Editing a nanobody against a carrier domain-containing protein

The target is a carrier domain-containing protein from Myxococcota, possibly just one domain of it.

Target sequence: MDRTKLLVFFHAEASEIAERDLGHATEDTLIADLGLDSLSVLELVGSLERELALELPTEALDGVETIGQLFDVIEARAPHARAS

Starting nanobody, numbered sequentially along the chain: QVQLVESGGGLVQAGGSLRLSCAASGLTSIPLAMGWFRQAPGKEREFVAAIVLFGVTDYADSVKGRFTISRDNSKNTQYLQMNSLKPEDTAVYYCAADVTRTGRSVGEYDYWGQGTQVTVSS

Predicted complex (target, then binder):
């Protein structure tokens, strides 16, 4: 999944969990500025793991602050390199 | 062996500020949540603040706008900046952490420090 599609996907998942449109977001946007509470953040990570079929343990997410940094971690762990 | 060690407590006048630190050692995993609780004499331990992934924070209503929690995972340390202190903030402050959970309840945190006293005089 390319970065443009990841951003559309991320925005949709985060908006669904927040039950509101999160508005403008880019890869430079701080995840903490999205207005999600701590339980919603955990739910978002779990949703991404399920939908993308990958694991995102806390150690892999260390230092992630922006959406783009999260995408870097996702790309490093994504199984699509074994594409099918 | 996991240890959480608080520091930075002390005596301060109302309106003043203190910065608490909590250094963690012996953790084999980066904690999902780090937080602070406090206990005044004769009262139950109550939630103050927590920080989780991506820098997302949660605060008790009584401290919101006055206290700021932060963490530095490269040092396994979290901080509580306490501004505009009131006599009602007088308590023993406990650092807490959990590898997989977060929340406002004591039972959601497996690791605890021994506490540091904060006393706010009027």
């Amino acid at each position: 999944m390319d970065r443009t599609k990841l951003l559309v996907f991320f925005h949709a998942e985060a908006s669904e969990i927040a039950e509101r449109d999160l508005g403008h977001a880019t890869e430079d946007t701080l995840i903490a500025d999205l207005g999600l509470d701590s339980l919603s953040v955990l739910e978002l990570v779990g949703s991404l793991e399920r939908e993308l079929a990958l694991e995102l343990p806390t150690e892999a997410l260390d230092g992630v602050e922006t959406i783009g940094q999260l995408f870097d971690v996702i790309e490093a762990r994504a199984p699509h390199a074994r594409a099918s | 062996q996991v240890q959480l060690v608080e520091s930075g407590g002390g005596l301060v006048q109302a309106g003043g500020s203190l910065r608490l630190s909590c250094a963690a050692s012996g953790l084999t995993s980066i904690p999902l949540a780090m937080g602070w609780f406090r206990q005044a004499p004769g009262k139950e331990r109550e939630f103050v603040a927590a920080i989780v992934l991506f820098g997302v924070t949660d605060y008790a209503d009584s401290v919101k706008g006055r206290f700021t929690i932060s963490r530095d995972n490269s040092k396994n340390t979290q901080y509580l900046q306490m501004n505009s202190l009131k006599p009602e903030d007088t308590a023993v402050y406990y650092c807490a952490a959990d590898v997989t959970r977060t929340g406002r309840s004591v039972g959601e945190y497996d690791y605890w420090g021994q506490g540091t006293q904060v006393t706010v005089s009027s």

All structures and binding effects here, however plausible, are computed rather than measured.

Step 1. Could L to I at position 32, with V to T at position 56, boost the nanobody's affinity?

Prediction: No, it likely reduces binding, so the starting design remains the incumbent, the best so far. Binder I32 still meets target L42, but T56 keeps only target V41, giving up A32, D37 and S38. That loss may be the cost, though neither edit is tested alone.

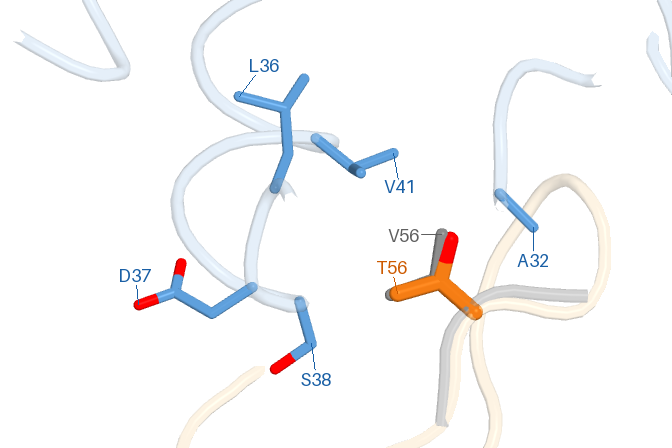
V to T at position 56 near target A32, D37, S38 and V41, with the old side chain gray, the new orange and the target blue. The close-ups each come from a single predicted structure, whose polar contacts are dashed; the text follows the consensus of the predictions, so the two can differ.

Step 2. Is binding lost with I to V at position 30 and F to W at position 54?

Prediction: Yes, modelled binding declines sharply, and the variant cannot be reliably placed. The incumbent's F54 sits among target I31, V41, V45, L61 and V64. Tryptophan may overfill this hydrophobic pocket, though trimming binder I30 could also matter.

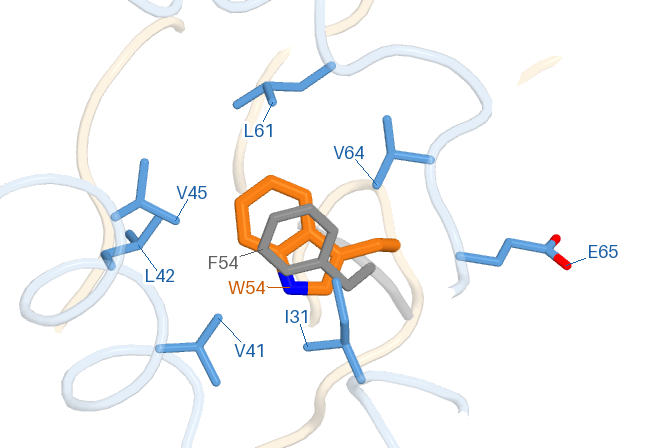
F to W at position 54 among target I31, V41, V45, L61 and V64.

Step 3. Is S to Y at position 29, in CDR1, tolerated without loss of affinity?

Prediction: No, computed affinity falls. Binder S29 hydrogen-bonds to target E59, which tyrosine only grazes. The backbone hydrogen bond from binder I30 to E59 also goes, suggesting that the ring disturbs the loop.

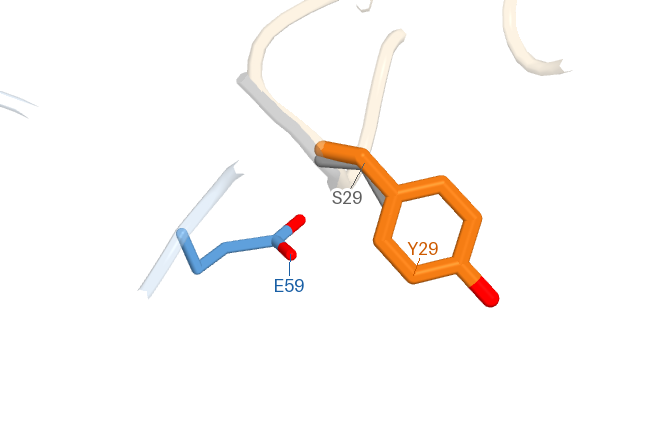
S to Y at position 29 beside target E59.

Step 4. Should L to K at position 32, in CDR1, be considered a downgrade from the incumbent?

Prediction: Yes, a predicted downgrade. Leucine rests against target L42, whereas lysine merely brushes target T58, and binder S29 loses its hydrogen bond. A charged side chain probably suits this nonpolar spot poorly.

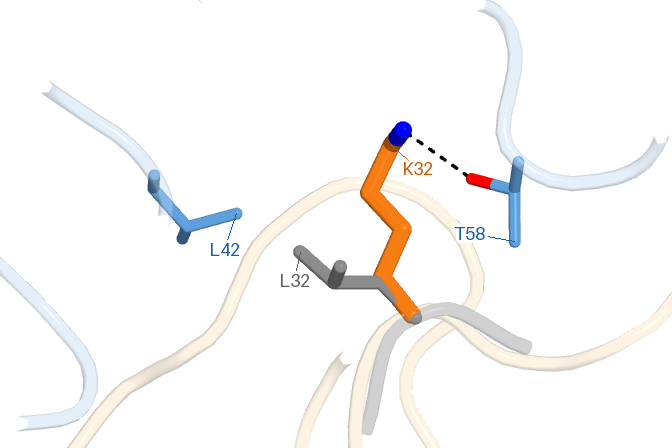
L to K at position 32 near target L42 and T58.

Step 5. Does F to Y at position 54, in CDR2, strengthen the binder's hold?

Prediction: No, modelled binding gets much weaker. Tyrosine meets the same pocket residues, and binder L53 even gains target T58, so the contacts do not explain the drop. Burying a hydroxyl among nonpolar side chains may be the penalty.

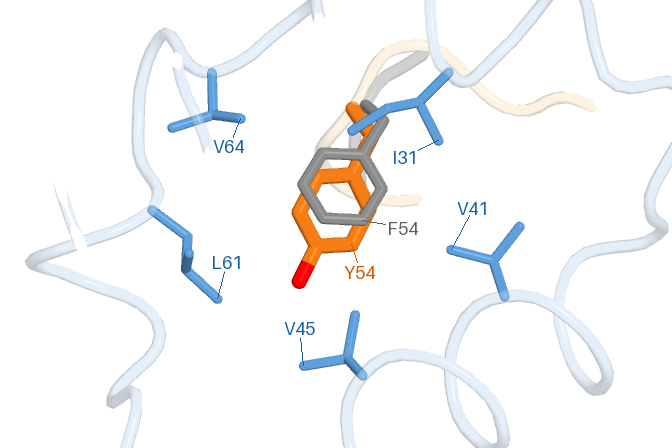
F to Y at position 54 among target I31, V41, V45, L61 and V64.

Step 6. Could F to N at position 54 boost affinity?

Prediction: No, it likely reduces binding greatly, and no dependable bound arrangement emerges. Small, polar asparagine presumably cannot replace the ring in the hydrophobic pocket.

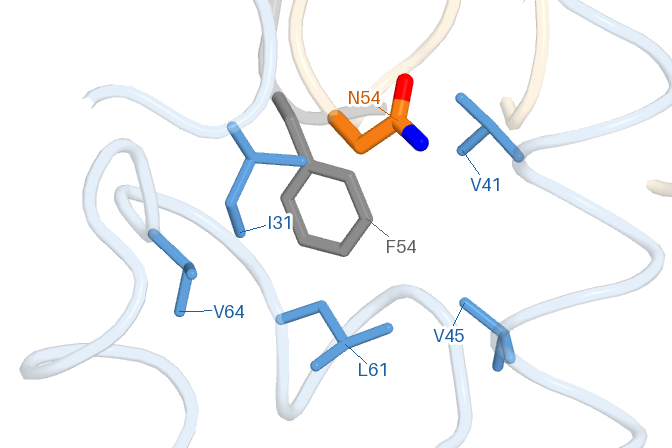
F to N at position 54, overlaid on the incumbent's pose, with target I31, V41, V45, L61 and V64.

Step 7. Is binding lost with S to G at position 29, F to I at position 54 and V to Y at position 56?

Prediction: Yes, expected binding declines steeply. The new contacts are uncertain and the edits cannot be separated, but the result resembles the earlier replacements of binder F54.

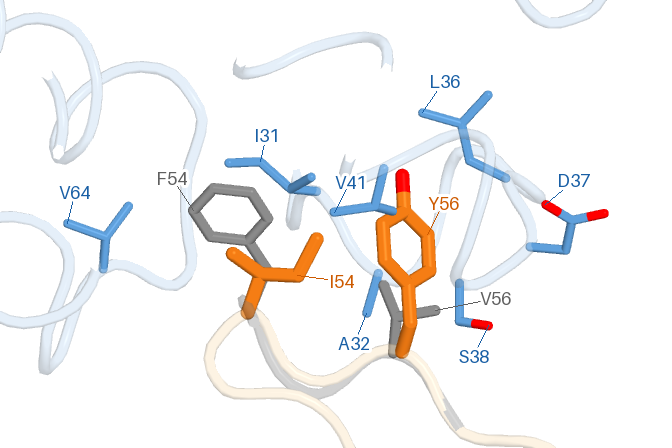
F to I at position 54 and V to Y at position 56, overlaid on the incumbent's pose, near target I31, D37, V41 and V64.

Step 8. Are S to M at position 29 and F to R at position 54 tolerated without loss of affinity?

Prediction: No, much predicted affinity is lost, and the binder's placement is unresolved. Methionine lacks the hydroxyl that serves target E59, and arginine would bring charge into the nonpolar pocket, plausibly the greater problem.

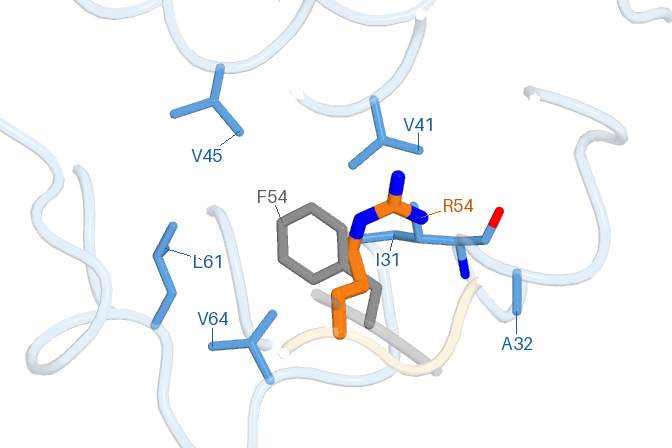
F to R at position 54, overlaid on the incumbent's pose, with target I31, V41, V45, L61 and V64.

Step 9. Is the variant with L to Q at position 53 and F to Y at position 54 a downgrade?

Prediction: Yes, a large computed downgrade, with no trustworthy geometry. Glutamine puts a polar group where leucine meets target L61, but the tyrosine is already very costly alone.

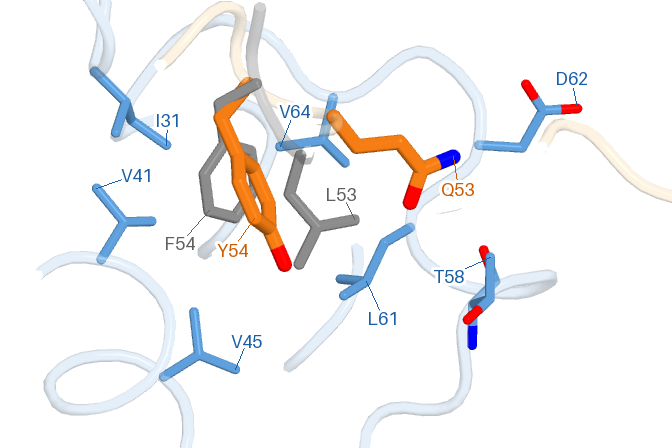
L to Q at position 53 and F to Y at position 54 near target V41, T58, L61 and V64.

Step 10. Does I to R at position 30, in CDR1, strengthen the hold on the target?

Prediction: No, modelled binding weakens. Arginine still lies against target T58 and E59 but loses D62, and the hydrogen bonds to E59 from binder S29 and the position 30 backbone disappear. Compact isoleucine seems to seat the loop better.

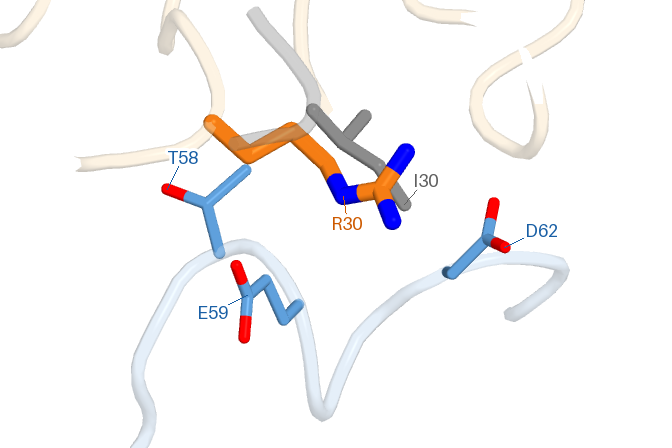
I to R at position 30 beside target T58, E59 and D62.

Step 11. Could F to Y at position 54, with T to S at position 102, boost affinity?

Prediction: No, it likely reduces binding severely, leaving the complex uncertain. Binder T102, in CDR3, only skims target S38, L39 and L42 in the incumbent, and the tyrosine could account for the drop by itself.

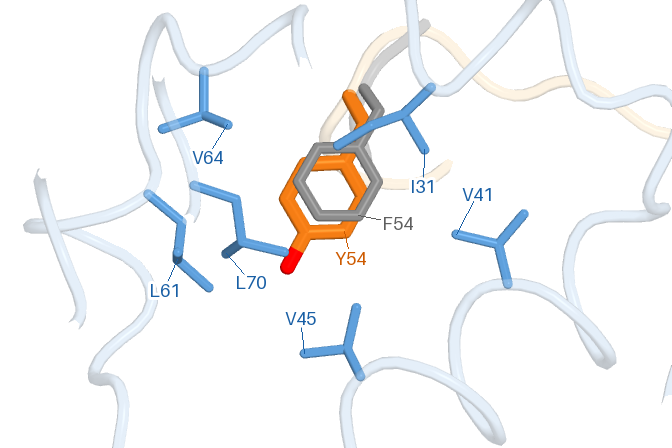
F to Y at position 54 among target I31, V41, V45, L61, V64 and L70.

Step 12. Is binding lost with L to W at position 32 and V to A at position 52?

Prediction: No, predicted binding is gained, and this variant becomes the incumbent. Binder W32 keeps target L42 and reaches V45 and T58, while A52 stays against target S38. Binder I30 adds a backbone hydrogen bond to target T58, and binder D58 now meets target D37 and hydrogen-bonds to S38, although binder S29 loses its bond to E59. The larger ring and smaller alanine may together let the loops settle closer.

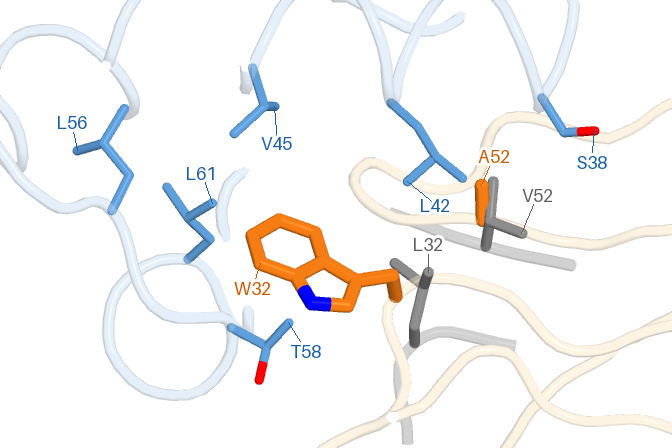
L to W at position 32 and V to A at position 52 near target S38, L42, V45 and T58.

Step 13. Is A to H at position 52, in CDR2, tolerated without loss of affinity?

Prediction: No, expected affinity drops. Histidine keeps the contact with target S38 and adds a hydrogen bond to it, but binder D58 no longer rests against target D37. The ring may crowd this corner.

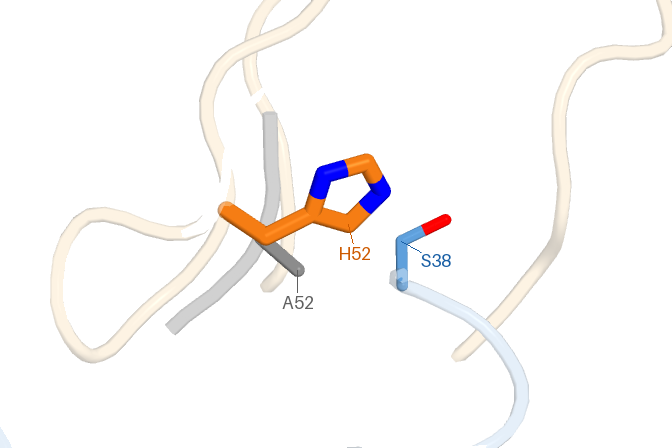
A to H at position 52 beside target S38.

Step 14. Do A to N at position 50, V to N at position 56 and V to H at position 106 amount to a downgrade?

Prediction: Yes, a modelled downgrade. Binder N50 hydrogen-bonds to target S38, N56 to the target D37 backbone, and binder K75 gains a salt bridge with target D62. However, position 56 keeps its packing only with target V41, position 106 lets go of target L39, L42 and E43, and binder D58 loses a hydrogen bond to S38. The new polar links apparently do not repay those losses.

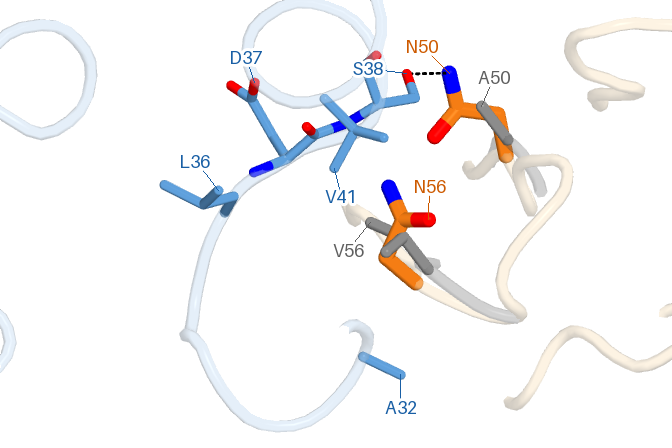
A to N at position 50 and V to N at position 56 near target A32, D37, S38 and V41.

Step 15. Does G to D at position 107, in CDR3, strengthen the binder's grip?

Prediction: No, computed binding stays roughly where it is, and the incumbent is kept. Glycine scarcely reaches target L39 and L42 and aspartate finds no lasting partner, so this position seems peripheral.

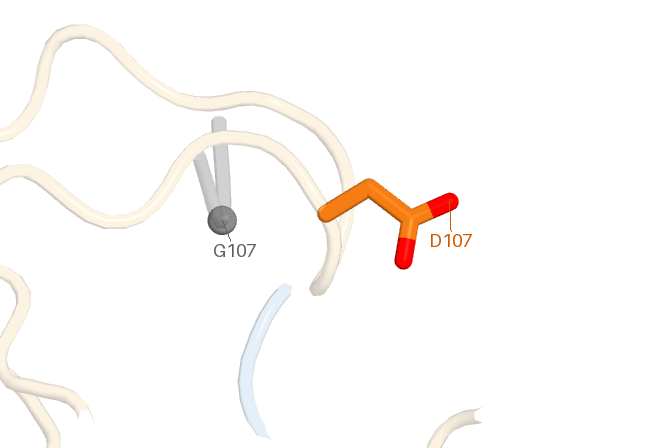
G to D at position 107, with the old binder overlaid on the new pose and no target residue near enough to draw.

Step 16. Could L to I at position 53, in CDR2, boost affinity?

Prediction: Yes, it likely boosts binding, and the edit joins the incumbent. Leucine by now only brushes target V41, T58 and L61, whereas isoleucine presses against target L42. Branching nearer the backbone may fit this hydrophobic surface better.

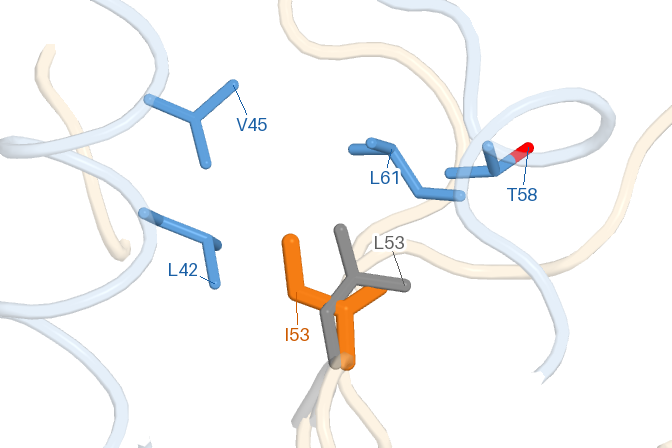
L to I at position 53 near target L42, V45, T58 and L61.

Step 17. Is binding lost with R to W at position 101, in CDR3?

Prediction: Yes, predicted binding declines sharply. Arginine's salt bridge with target E49 gives way to contact with target L39 and L42, and binder V56 gains target S38. With the surrounding binder residues unchanged, this appears a poor trade.

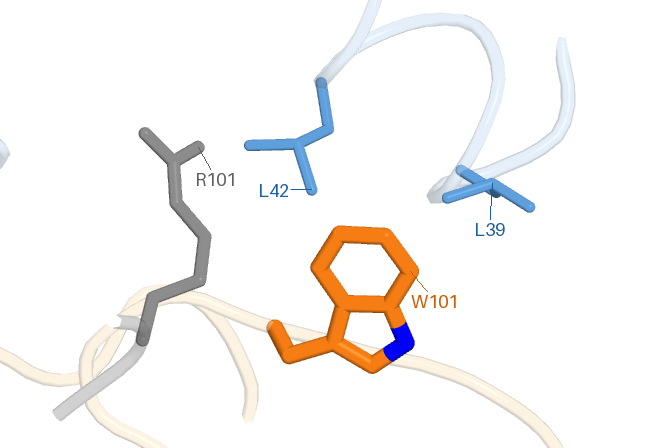
R to W at position 101 near target L39 and L42, with the old binder overlaid on the new pose.

Step 18. Are G to N at position 55, D to L at position 98 and R to W at position 101 tolerated without loss of affinity?

Prediction: Yes, modelled affinity even improves, and all three enter the incumbent. Binder G55 hardly reaches target A32, whereas N55 hydrogen-bonds to target E65. Position 98 still only grazes target L42, and W101 exchanges the E49 salt bridge for contact with L42. Binder V56 gains target I31, and framework N73 hydrogen-bonds to target D62. Since the tryptophan fares badly alone, one or both companions evidently make the difference, perhaps through the new bonds or by removing a negative charge along with the positive one.

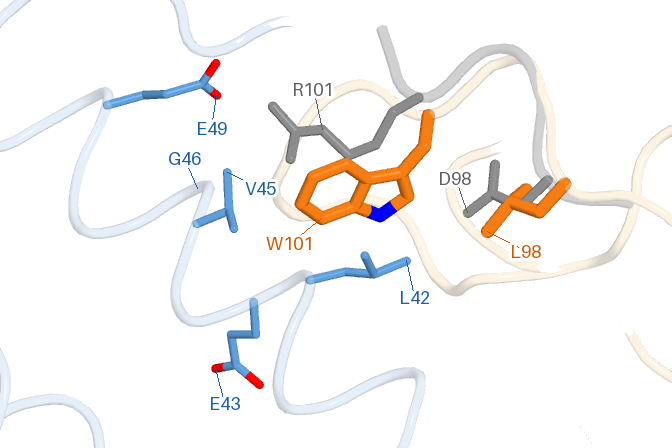
R to W at position 101 and D to L at position 98 near target L42, V45 and E49.

Step 19. Should I to Y at position 30, D to K at position 58 and R to E at position 104 together count as a downgrade?

Prediction: Yes, a predicted downgrade, so the incumbent stands. Binder Y30 keeps isoleucine's contacts, K58 turns a like-charge pairing with target D37 into a salt bridge, and E104 ends another with target R50 without finding a partner. But position 58 loses its hydrogen bonds to target S38, and binder V56 swaps target I31 for S38. These losses may outweigh the better charge matching.

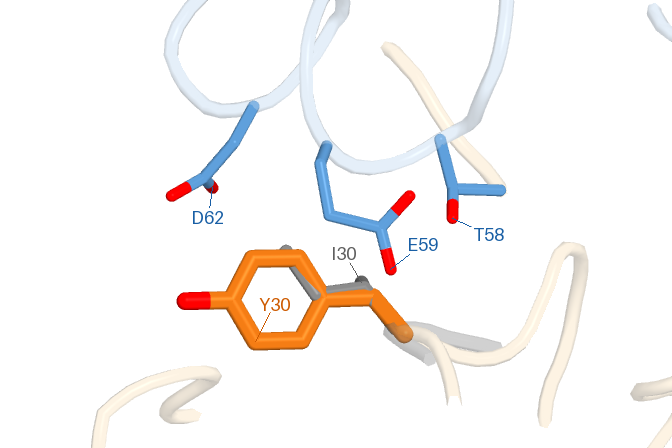
I to Y at position 30 beside target T58, E59 and D62.

The best design overall carries W32, A52, I53, N55, L98 and W101 from steps 12, 16 and 18, and is predicted to bind far better than the start.

Final sequence: QVQLVESGGGLVQAGGSLRLSCAASGLTSIPWAMGWFRQAPGKEREFVAAIAIFNVTDYADSVKGRFTISRDNSKNTQYLQMNSLKPEDTAVYYCAALVTWTGRSVGEYDYWGQGTQVTVSS

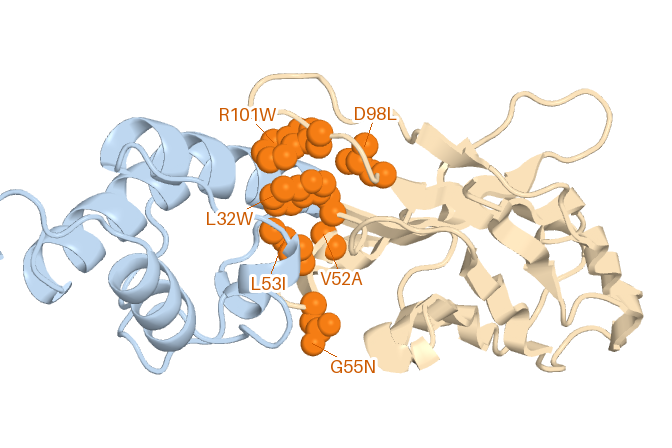
The final complex, with the target pale blue, the binder pale orange and side chains that differ from the start as orange spheres.

What does this target want from a binder? Above all, the predictions favor phenylalanine at binder position 54, in the pocket of target I31, V41, V45, L61, V64 and L70. Around it they favor hydrophobic side chains: binder W32 and I53 against target L42, V56 against target I31 and V41, and I30 with its backbone bonded to target T58 and E59. Small A52 suits the space beside target S38. Hydrogen bonds run from binder D58, N55 and N73 to target S38, E65 and D62, respectively.

The predictions argue against replacing binder F54, even with tyrosine, against positive charge at positions 30 and 32, and against bulky rings at 29 and 52. Binder W101 is favored only in the company of N55 and L98, and new polar links tend not to pay when they displace existing contacts.